# Minibinder variants against a cupin type-1 domain-containing protein

Target, a cupin type-1 domain-containing protein: MTENTADSTSGIAPDDAPLARPTVSVVGPGQGETIVLGTTRMRVLEDGSNTGHRLGVTESVLAPHTPGPPQHRHAQHDEGFYVLSGTVRFTVGDTDHDVSAGTFVLVPTGAPHTFANTTDEPAVMLSTFTPDLYVQYFRDLRDTIADGRAMTPRGTLDTMRRYATEPAADR

Starting binder: LKLTDKQVKELLRKNALFMGGMIGPINEDDAEVKVLSVKRIGKKFVLVKAEVTYLEDGEPIEDVLLFILVPYED

The two are predicted to dock like this:
Amino acid sequence: MTENTADSTSGIAPDDAPLARPTVSVVGPGQGETIVLGTTRMRVLEDGSNTGHRLGVTESVLAPHTPGPPQHRHAQHDEGFYVLSGTVRFTVGDTDHDVSAGTFVLVPTGAPHTFANTTDEPAVMLSTFTPDLYVQYFRDLRDTIADGRAMTPRGTLDTMRRYATEPAADR
Amino acid sequence: LKLTDKQVKELLRKNALFMGGMIGPINEDDAEVKVLSVKRIGKKFVLVKAEVTYLEDGEPIEDVLLFILVPYED
């Protein structure tokens, strides 16, 4: 018993398969995964999956009087922040910067930083992560908060360290 | 502005959920807090610098130098 596969004798090109067409991702207003962390609403524009994790991008809306994280540093990525509207207060060590719309902040690997919205108006900022190791951190954080069980000091510190992130204030 | 270690601990505790996984719980049994400085930022915020020793079953597990901007009103 034999199965016959009739094949064209036209001399099929080598199995150097045609390049897959790149997929262009378009995320419009109201689209994209939403992650809510306290009074910050984050919209995931790119989680790195379309680039082999070379780039992550989020948009965050910080409600008025939204505290930020404690000052921290990242060991394995750079962060960019671009304020789209309102004002975000960035703190690097003891130095504060009130960053208004149209302003870009680069936080290279190792730089301690934090931010908050100390104003009476909402603020919106775009964040970039290069490479993207960090959008998954926000998902894990959301899930930890929803579960309630990993909100111990050890659990929190372990989560941060899984994404190369440490609390980081200089004395 | 001068706040005691206990006052700062309570302030951090009230704000822990907004800061999610970044600082963890600050409850009576979860941490010891030693305030280093508190600076008023505008009318509604303070910038807190504190040494926080996280505890598990009463035993120290991690020391963190915490620097954070949190809501505060007199």

All structures and effects on binding described here were computed, not measured.

## Round 1: D30->L and F45->Q

Relative to the starting design, D30->L with F45->Q made a far poorer predicted binder. The binder's loop residue D30 had rested on target P153, and its strand residue F45 on target H65 and T118. The variant could not be placed reliably. Losing the aromatic ring is a plausible cause, but the two mutations were not separated.

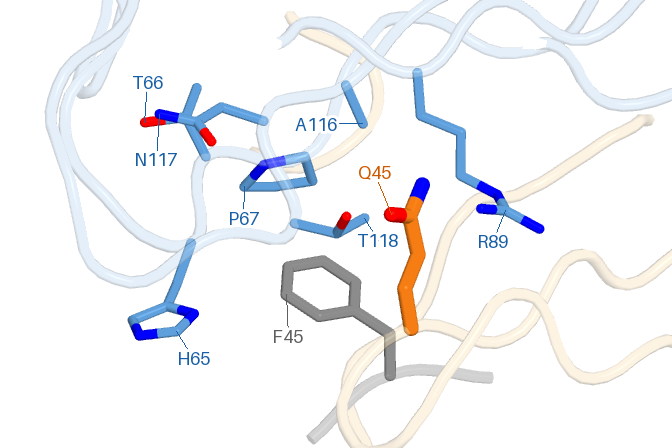
F45->Q overlaid on the earlier pose near target H65 and T118, with the old side chain gray, the new one orange and target residues blue. The close-ups each come from a single predicted structure, whose polar contacts are dashed; the discussion ignores those that don't recur across predictions.

## Round 2: F18->D and L65->V

F18->D with L65->V seemed to diminish predicted affinity sharply. In the binder, helix residue F18 had covered target T39 and P67, while strand residue L65 lay along target A169, D170 and R171. Both replacements are shorter and may have fallen short of these surfaces, though no dependable complex emerged to show it.

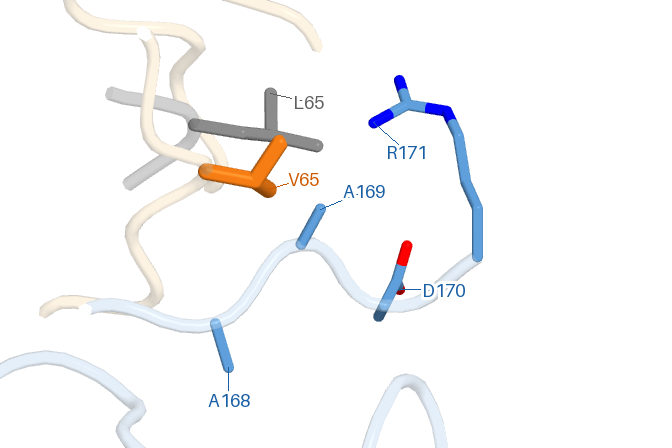
L65->V beside target A169, D170 and R171.

## Round 3: M22->L and Y54->M

Upon mutating M22->L and Y54->M, the complex was predicted to form far less readily. The binder's loop residue M22 had nestled among target P69, P70, H72, Y137 and M160, and its Y54 against target P153. Branched leucine may fit that pocket less well than flexible methionine, but the variant's placement was uncertain, and the lost tyrosine could matter as much.

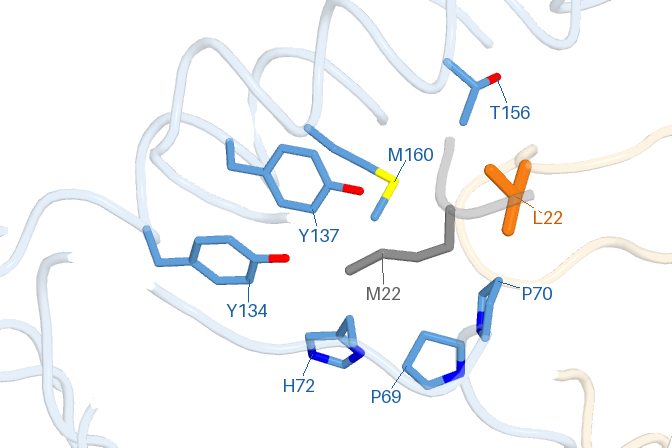
M22->L among target P69, P70, H72, Y137 and M160.

## Round 4: I41->Y and V64->L

Compared with the start, still the best design so far, I41->Y with V64->L gave an equivalent predicted binder. On the binder's first strand, tyrosine kept the contact with target R89, reached A116 and T118, and hydrogen-bonded to T91. Binder residue 64 traded target P167 for L157. The binder shifted and shed contacts elsewhere, perhaps cancelling the gains, and neither mutation was kept.

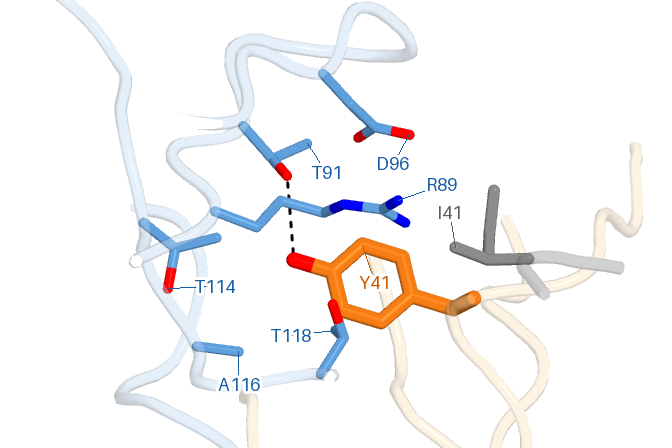
I41->Y near target R89, T91, A116 and T118.

## Round 5: G42->A and F67->Q

G42->A with F67->Q appeared to enhance predicted affinity, and both were carried forward. On the binder's third strand, residue 67 kept its backbone pairing with target Q71, and glutamine hydrogen-bonded to the backbone of target G93, where phenylalanine had only packed. A polar side chain probably suits this polar patch. Binder A42 only grazed target T118, though its contribution cannot be excluded.

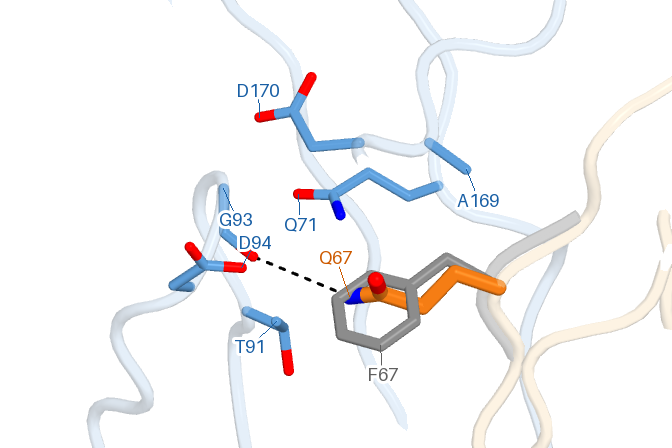
F67->Q beside target Q71, G93 and A169.

## Round 6: M19->D and L69->V

With M19->D and L69->V, the modelled complex formed less readily. Binder L69 had spanned target R89 and A116, whereas valine reached only A116. Binder residue 19 made only glancing contacts in either form, but its neighbour G20 lost a backbone hydrogen bond to target Y137. Either reduced packing or aspartate unsettling the helix could account for the decline.

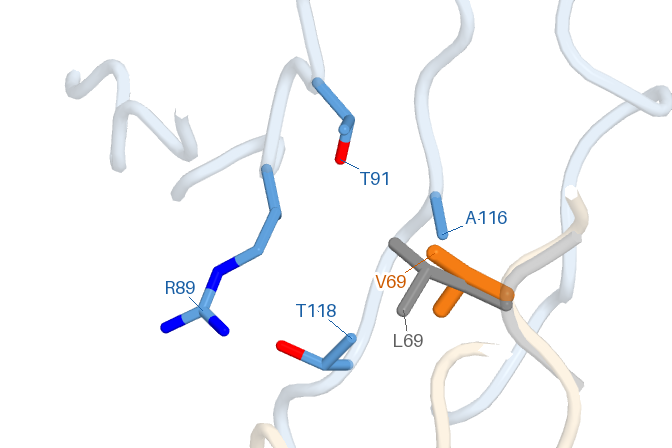
L69->V near target R89 and A116.

## Round 7: F18->Q and G24->N

Relative to the best design so far, F18->Q with G24->N made a comparable predicted binder. Glutamine preserved the ring's contacts with target G38, T39 and P67 and added hydrogen bonding to T39, so an aromatic residue seemed unnecessary here. Binder loop residue 24 stayed at the fringe of the interface. Neither mutation was retained.

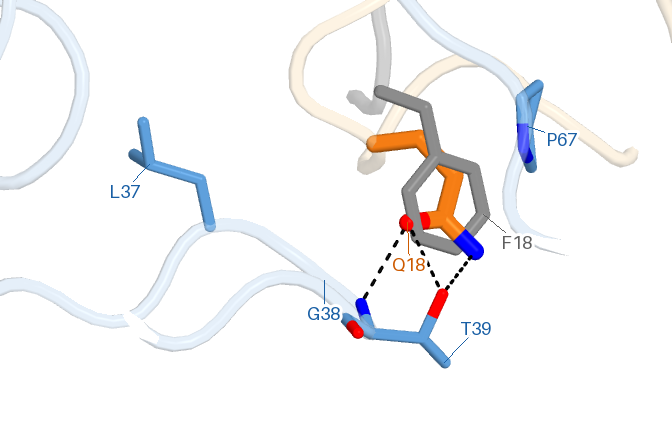
F18->Q beside target G38, T39 and P67.

## Round 8: Q67->R

Q67->R seemed to leave computed affinity intact, and glutamine stayed. Arginine maintained the backbone pairing with target Q71 but exchanged the hydrogen bond to target G93 for a salt bridge with D94. One polar interaction apparently stood in for another.

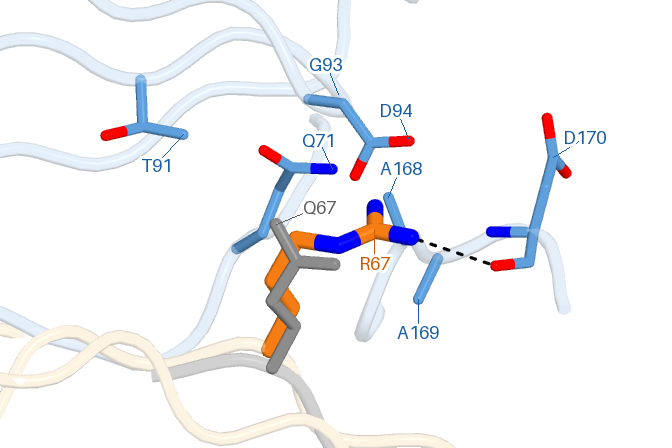
Q67->R near target Q71, G93 and D94.

## Round 9: N15->D and P71->E

Upon introducing N15->D and P71->E, the complex was expected to form less readily. Binder P71, on the third strand, had leaned against target P67, and glutamate found no lasting partner. Binder residue 15 skimmed that same proline before and after. Lost packing, or added charge near a nonpolar ring, may explain the result.

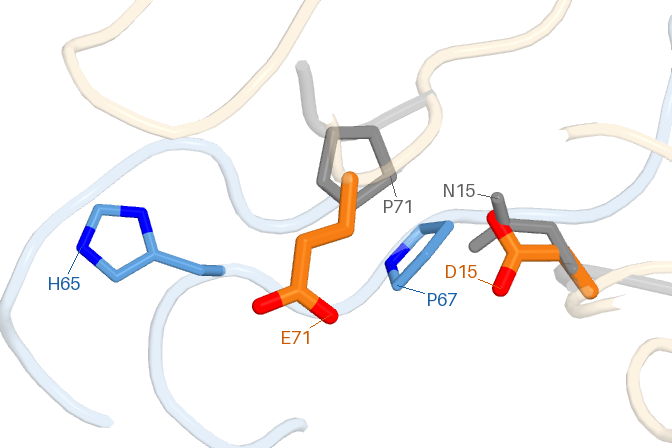
P71->E and N15->D near target H65 and P67.

## Round 10: F45->W

Against the best design so far, F45->W produced an equivalent predicted binder and was not kept. Tryptophan still covered target H65, P67 and T118 and hydrogen-bonded to the T118 backbone. However, it gave up target N117, and binder L69 slipped off target A116, so the larger ring seemed to offer an even trade.

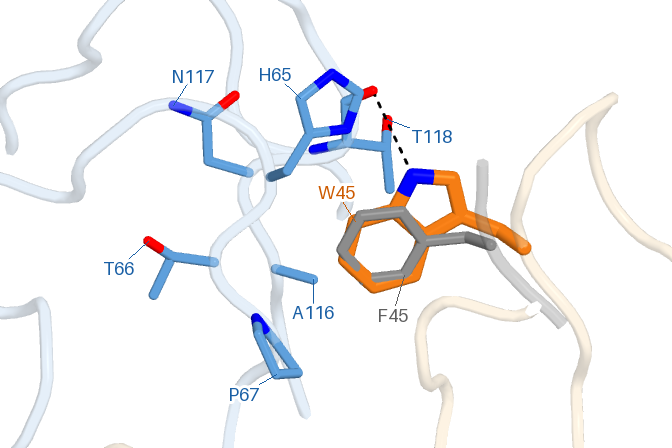
F45->W against target H65, P67 and T118.

## Round 11: L47->R

L47->R appeared to enhance predicted affinity greatly and was carried forward. Leucine, on the binder's second strand, had made no persistent contact with the target. Arginine reached target D94, hydrogen-bonded to its backbone and formed a salt bridge with target D96. The gain belonged to this mutation alone, probably because a long polar side chain replaced a hydrophobic one facing an acidic patch.

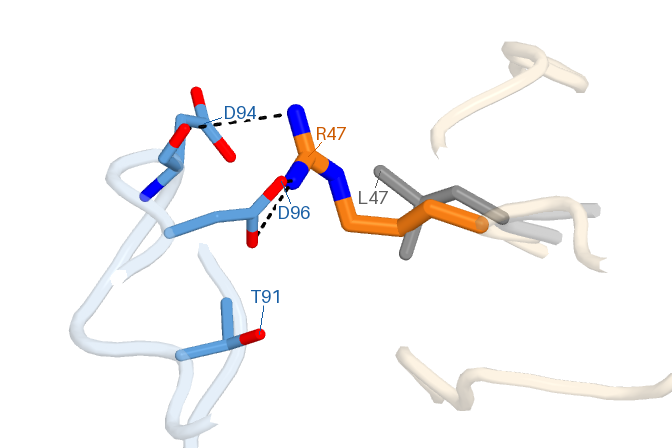
L47->R beside target T91, D94 and D96.

## Round 12: F18->Y and Q67->H

With F18->Y and Q67->H, the modelled complex formed about as readily, and neither was adopted. Where phenylalanine had simply touched target T39, tyrosine hydrogen-bonded to it and lay against G38 and P67. Histidine kept the backbone pairing and moved its side-chain hydrogen bond from target G93 to Q71, again suggesting latitude among polar residues.

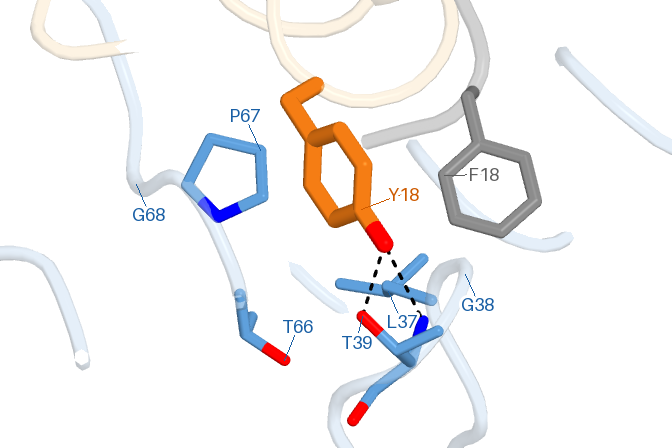
F18->Y near target G38, T39 and P67, with the old binder overlaid on the new pose.

## Round 13: P25->A and L66->F

Relative to the best design so far, P25->A with L66->F gave a similar predicted binder and was set aside. The binder's loop exchanged proline packing against target M151, T152 and P153 for a backbone hydrogen bond with M151. Binder residue 66 kept target P70 and added P167. These gains and losses may have balanced.

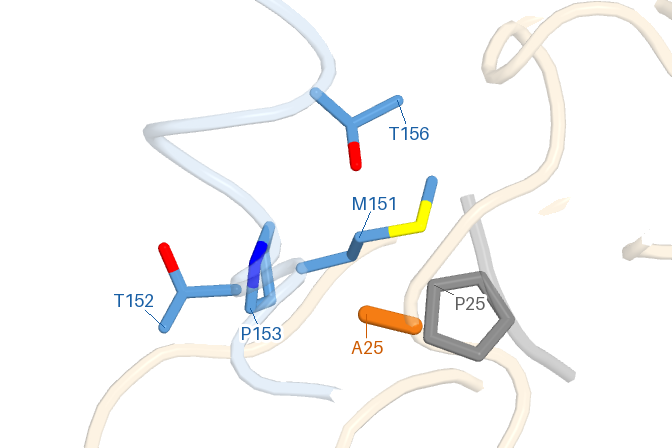
P25->A beside target M151, T152 and P153.

## Round 14: M19->E and R47->Q

M19->E with R47->Q seemed to leave predicted affinity intact, and neither was kept. Binder residue 19 moved from target G68 to P67, while Q47 lost the salt bridge and only brushed target T91 and D94. The contacts do not explain why this cost so little. Glutamate may have compensated, or much of the benefit at binder position 47 may have come from replacing leucine with something polar.

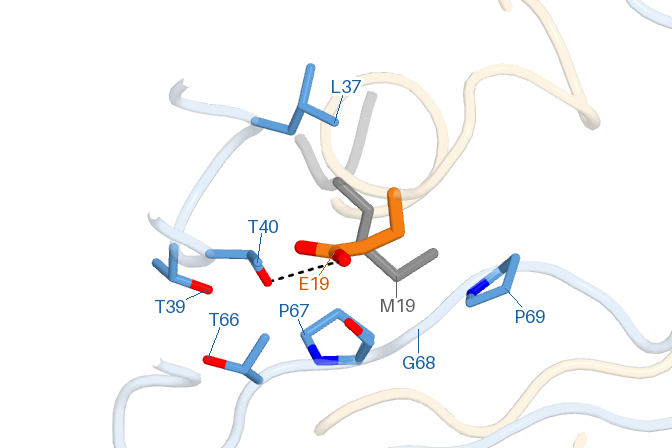
M19->E near target P67 and G68.

## Round 15: M19->G and I23->V

Upon mutating M19->G and I23->V, the complex was predicted to form as readily as before. The smaller residues loosened the binder's contacts with target G68 and P70, respectively, while binder I26 picked up target M151. Neither original side chain looked essential, though both stayed in the design.

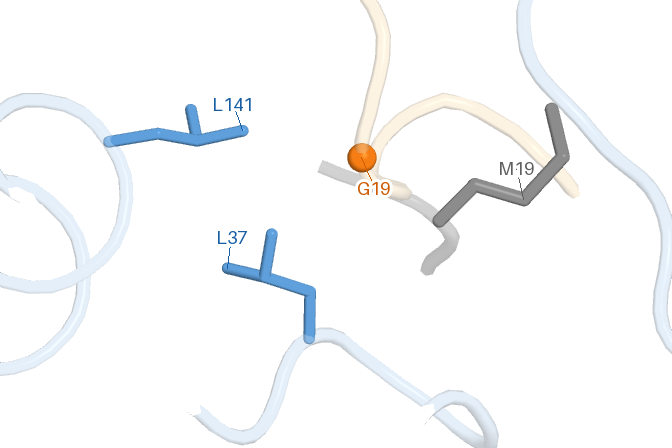
M19->G near target L37 and L141, with the old binder overlaid on the new pose.

## Round 16: F18->Y

Compared with the best design so far, F18->Y alone made an equivalent predicted binder and was not retained. Tyrosine extended the contact from target T39 to G38 and P67, while binder M22 lost touch with target Y134. Broader aromatic coverage apparently brought no net benefit.

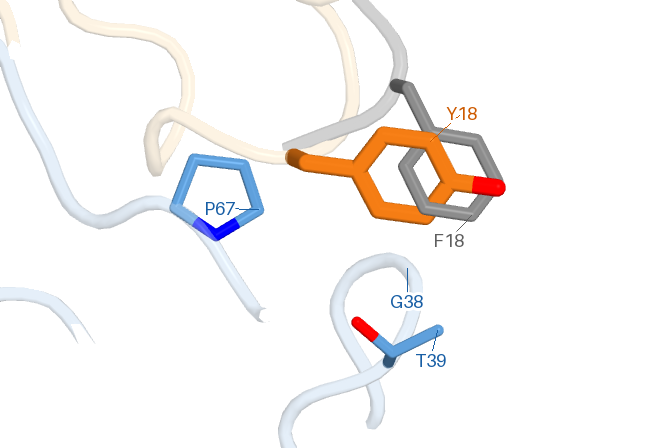
F18->Y beside target G38, T39 and P67.

## Round 17: M19->I

M19->I appeared to leave modelled affinity unchanged, and methionine stayed. Isoleucine sat against target P70 instead of G68, with no other contacts altered. This fitted the picture of a tolerant helix position at the rim of the interface.

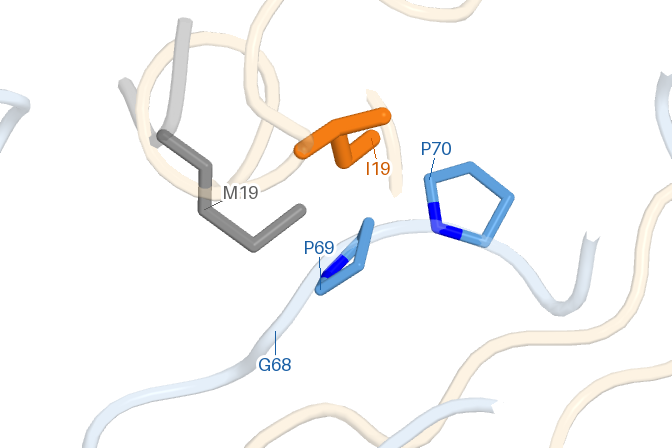
M19->I near target G68, P69 and P70, with the old binder overlaid on the new pose.

## Round 18: F18->E and I68->F

With F18->E and I68->F, the complex was predicted to form more readily, and both were kept. Unlike the ring it replaced, glutamate hydrogen-bonded to the side chain and backbone of target T39 and also met G38, T66 and P67. Binder F68 rested on target P70, where isoleucine had touched both P69 and P70. Aromatic rings often pack well on proline, and similar hydrogen bonds to target T39 had earlier come without a gain, so neither mutation could be credited alone.

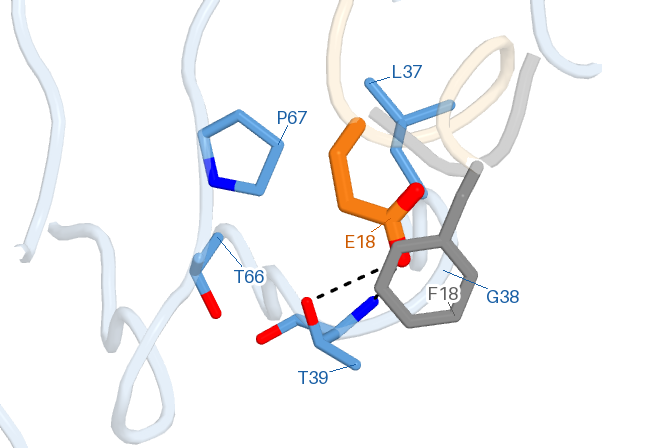
F18->E near target G38, T39, T66 and P67, with the old binder overlaid on the new pose.

## The design with F18->E, G42->A, L47->R, F67->Q and I68->F

The round 18 design was the best overall and was predicted to bind far better than the start.

Final sequence: LKLTDKQVKELLRKNALEMGGMIGPINEDDAEVKVLSVKRIAKKFVRVKAEVTYLEDGEPIEDVLLQFLVPYED

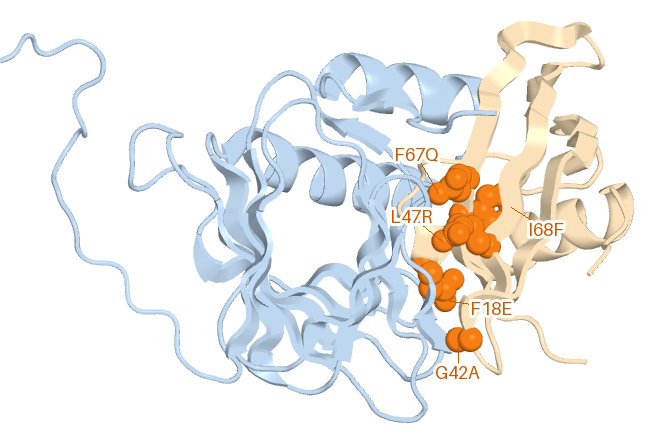
The whole final complex, with the target pale blue, the binder pale orange and side chains that differ from the start as orange spheres.

## What this target wants from a binder

The predictions favored nonpolar packing around the target's prolines. Binder M22 sat among target P69, P70, H72 and M160, binder F68 on target P70, and binder F45 and P71 against target P67. Either phenylalanine or tryptophan served at binder position 45. Binder Y54, L65 and L69 extended the packing to target P153, R171 and A116, respectively, while binder E51, E56 and E62 paired with target arginines, although those salt bridges were never varied.

Near target Q71 and the stretch from G93 to D96, the predictions favored polar side chains: glutamine, arginine or histidine at binder position 67, with its backbone pairing preserved, and arginine or possibly glutamine at 47. Binder position 18 accepted aromatic or long polar residues able to reach target T39, and position 19 was largely permissive.

The predictions argued against the original hydrophobic residues at binder positions 47 and 67, and against shortening or reshaping the packing residues at 22, 54, 65, 69 and 71 or removing the ring at 45. Aspartate in the binder's helix, at 15, 18 or 19, also appeared only in poorer variants. All the setbacks came from paired mutations, so these cautions are less certain for any single position.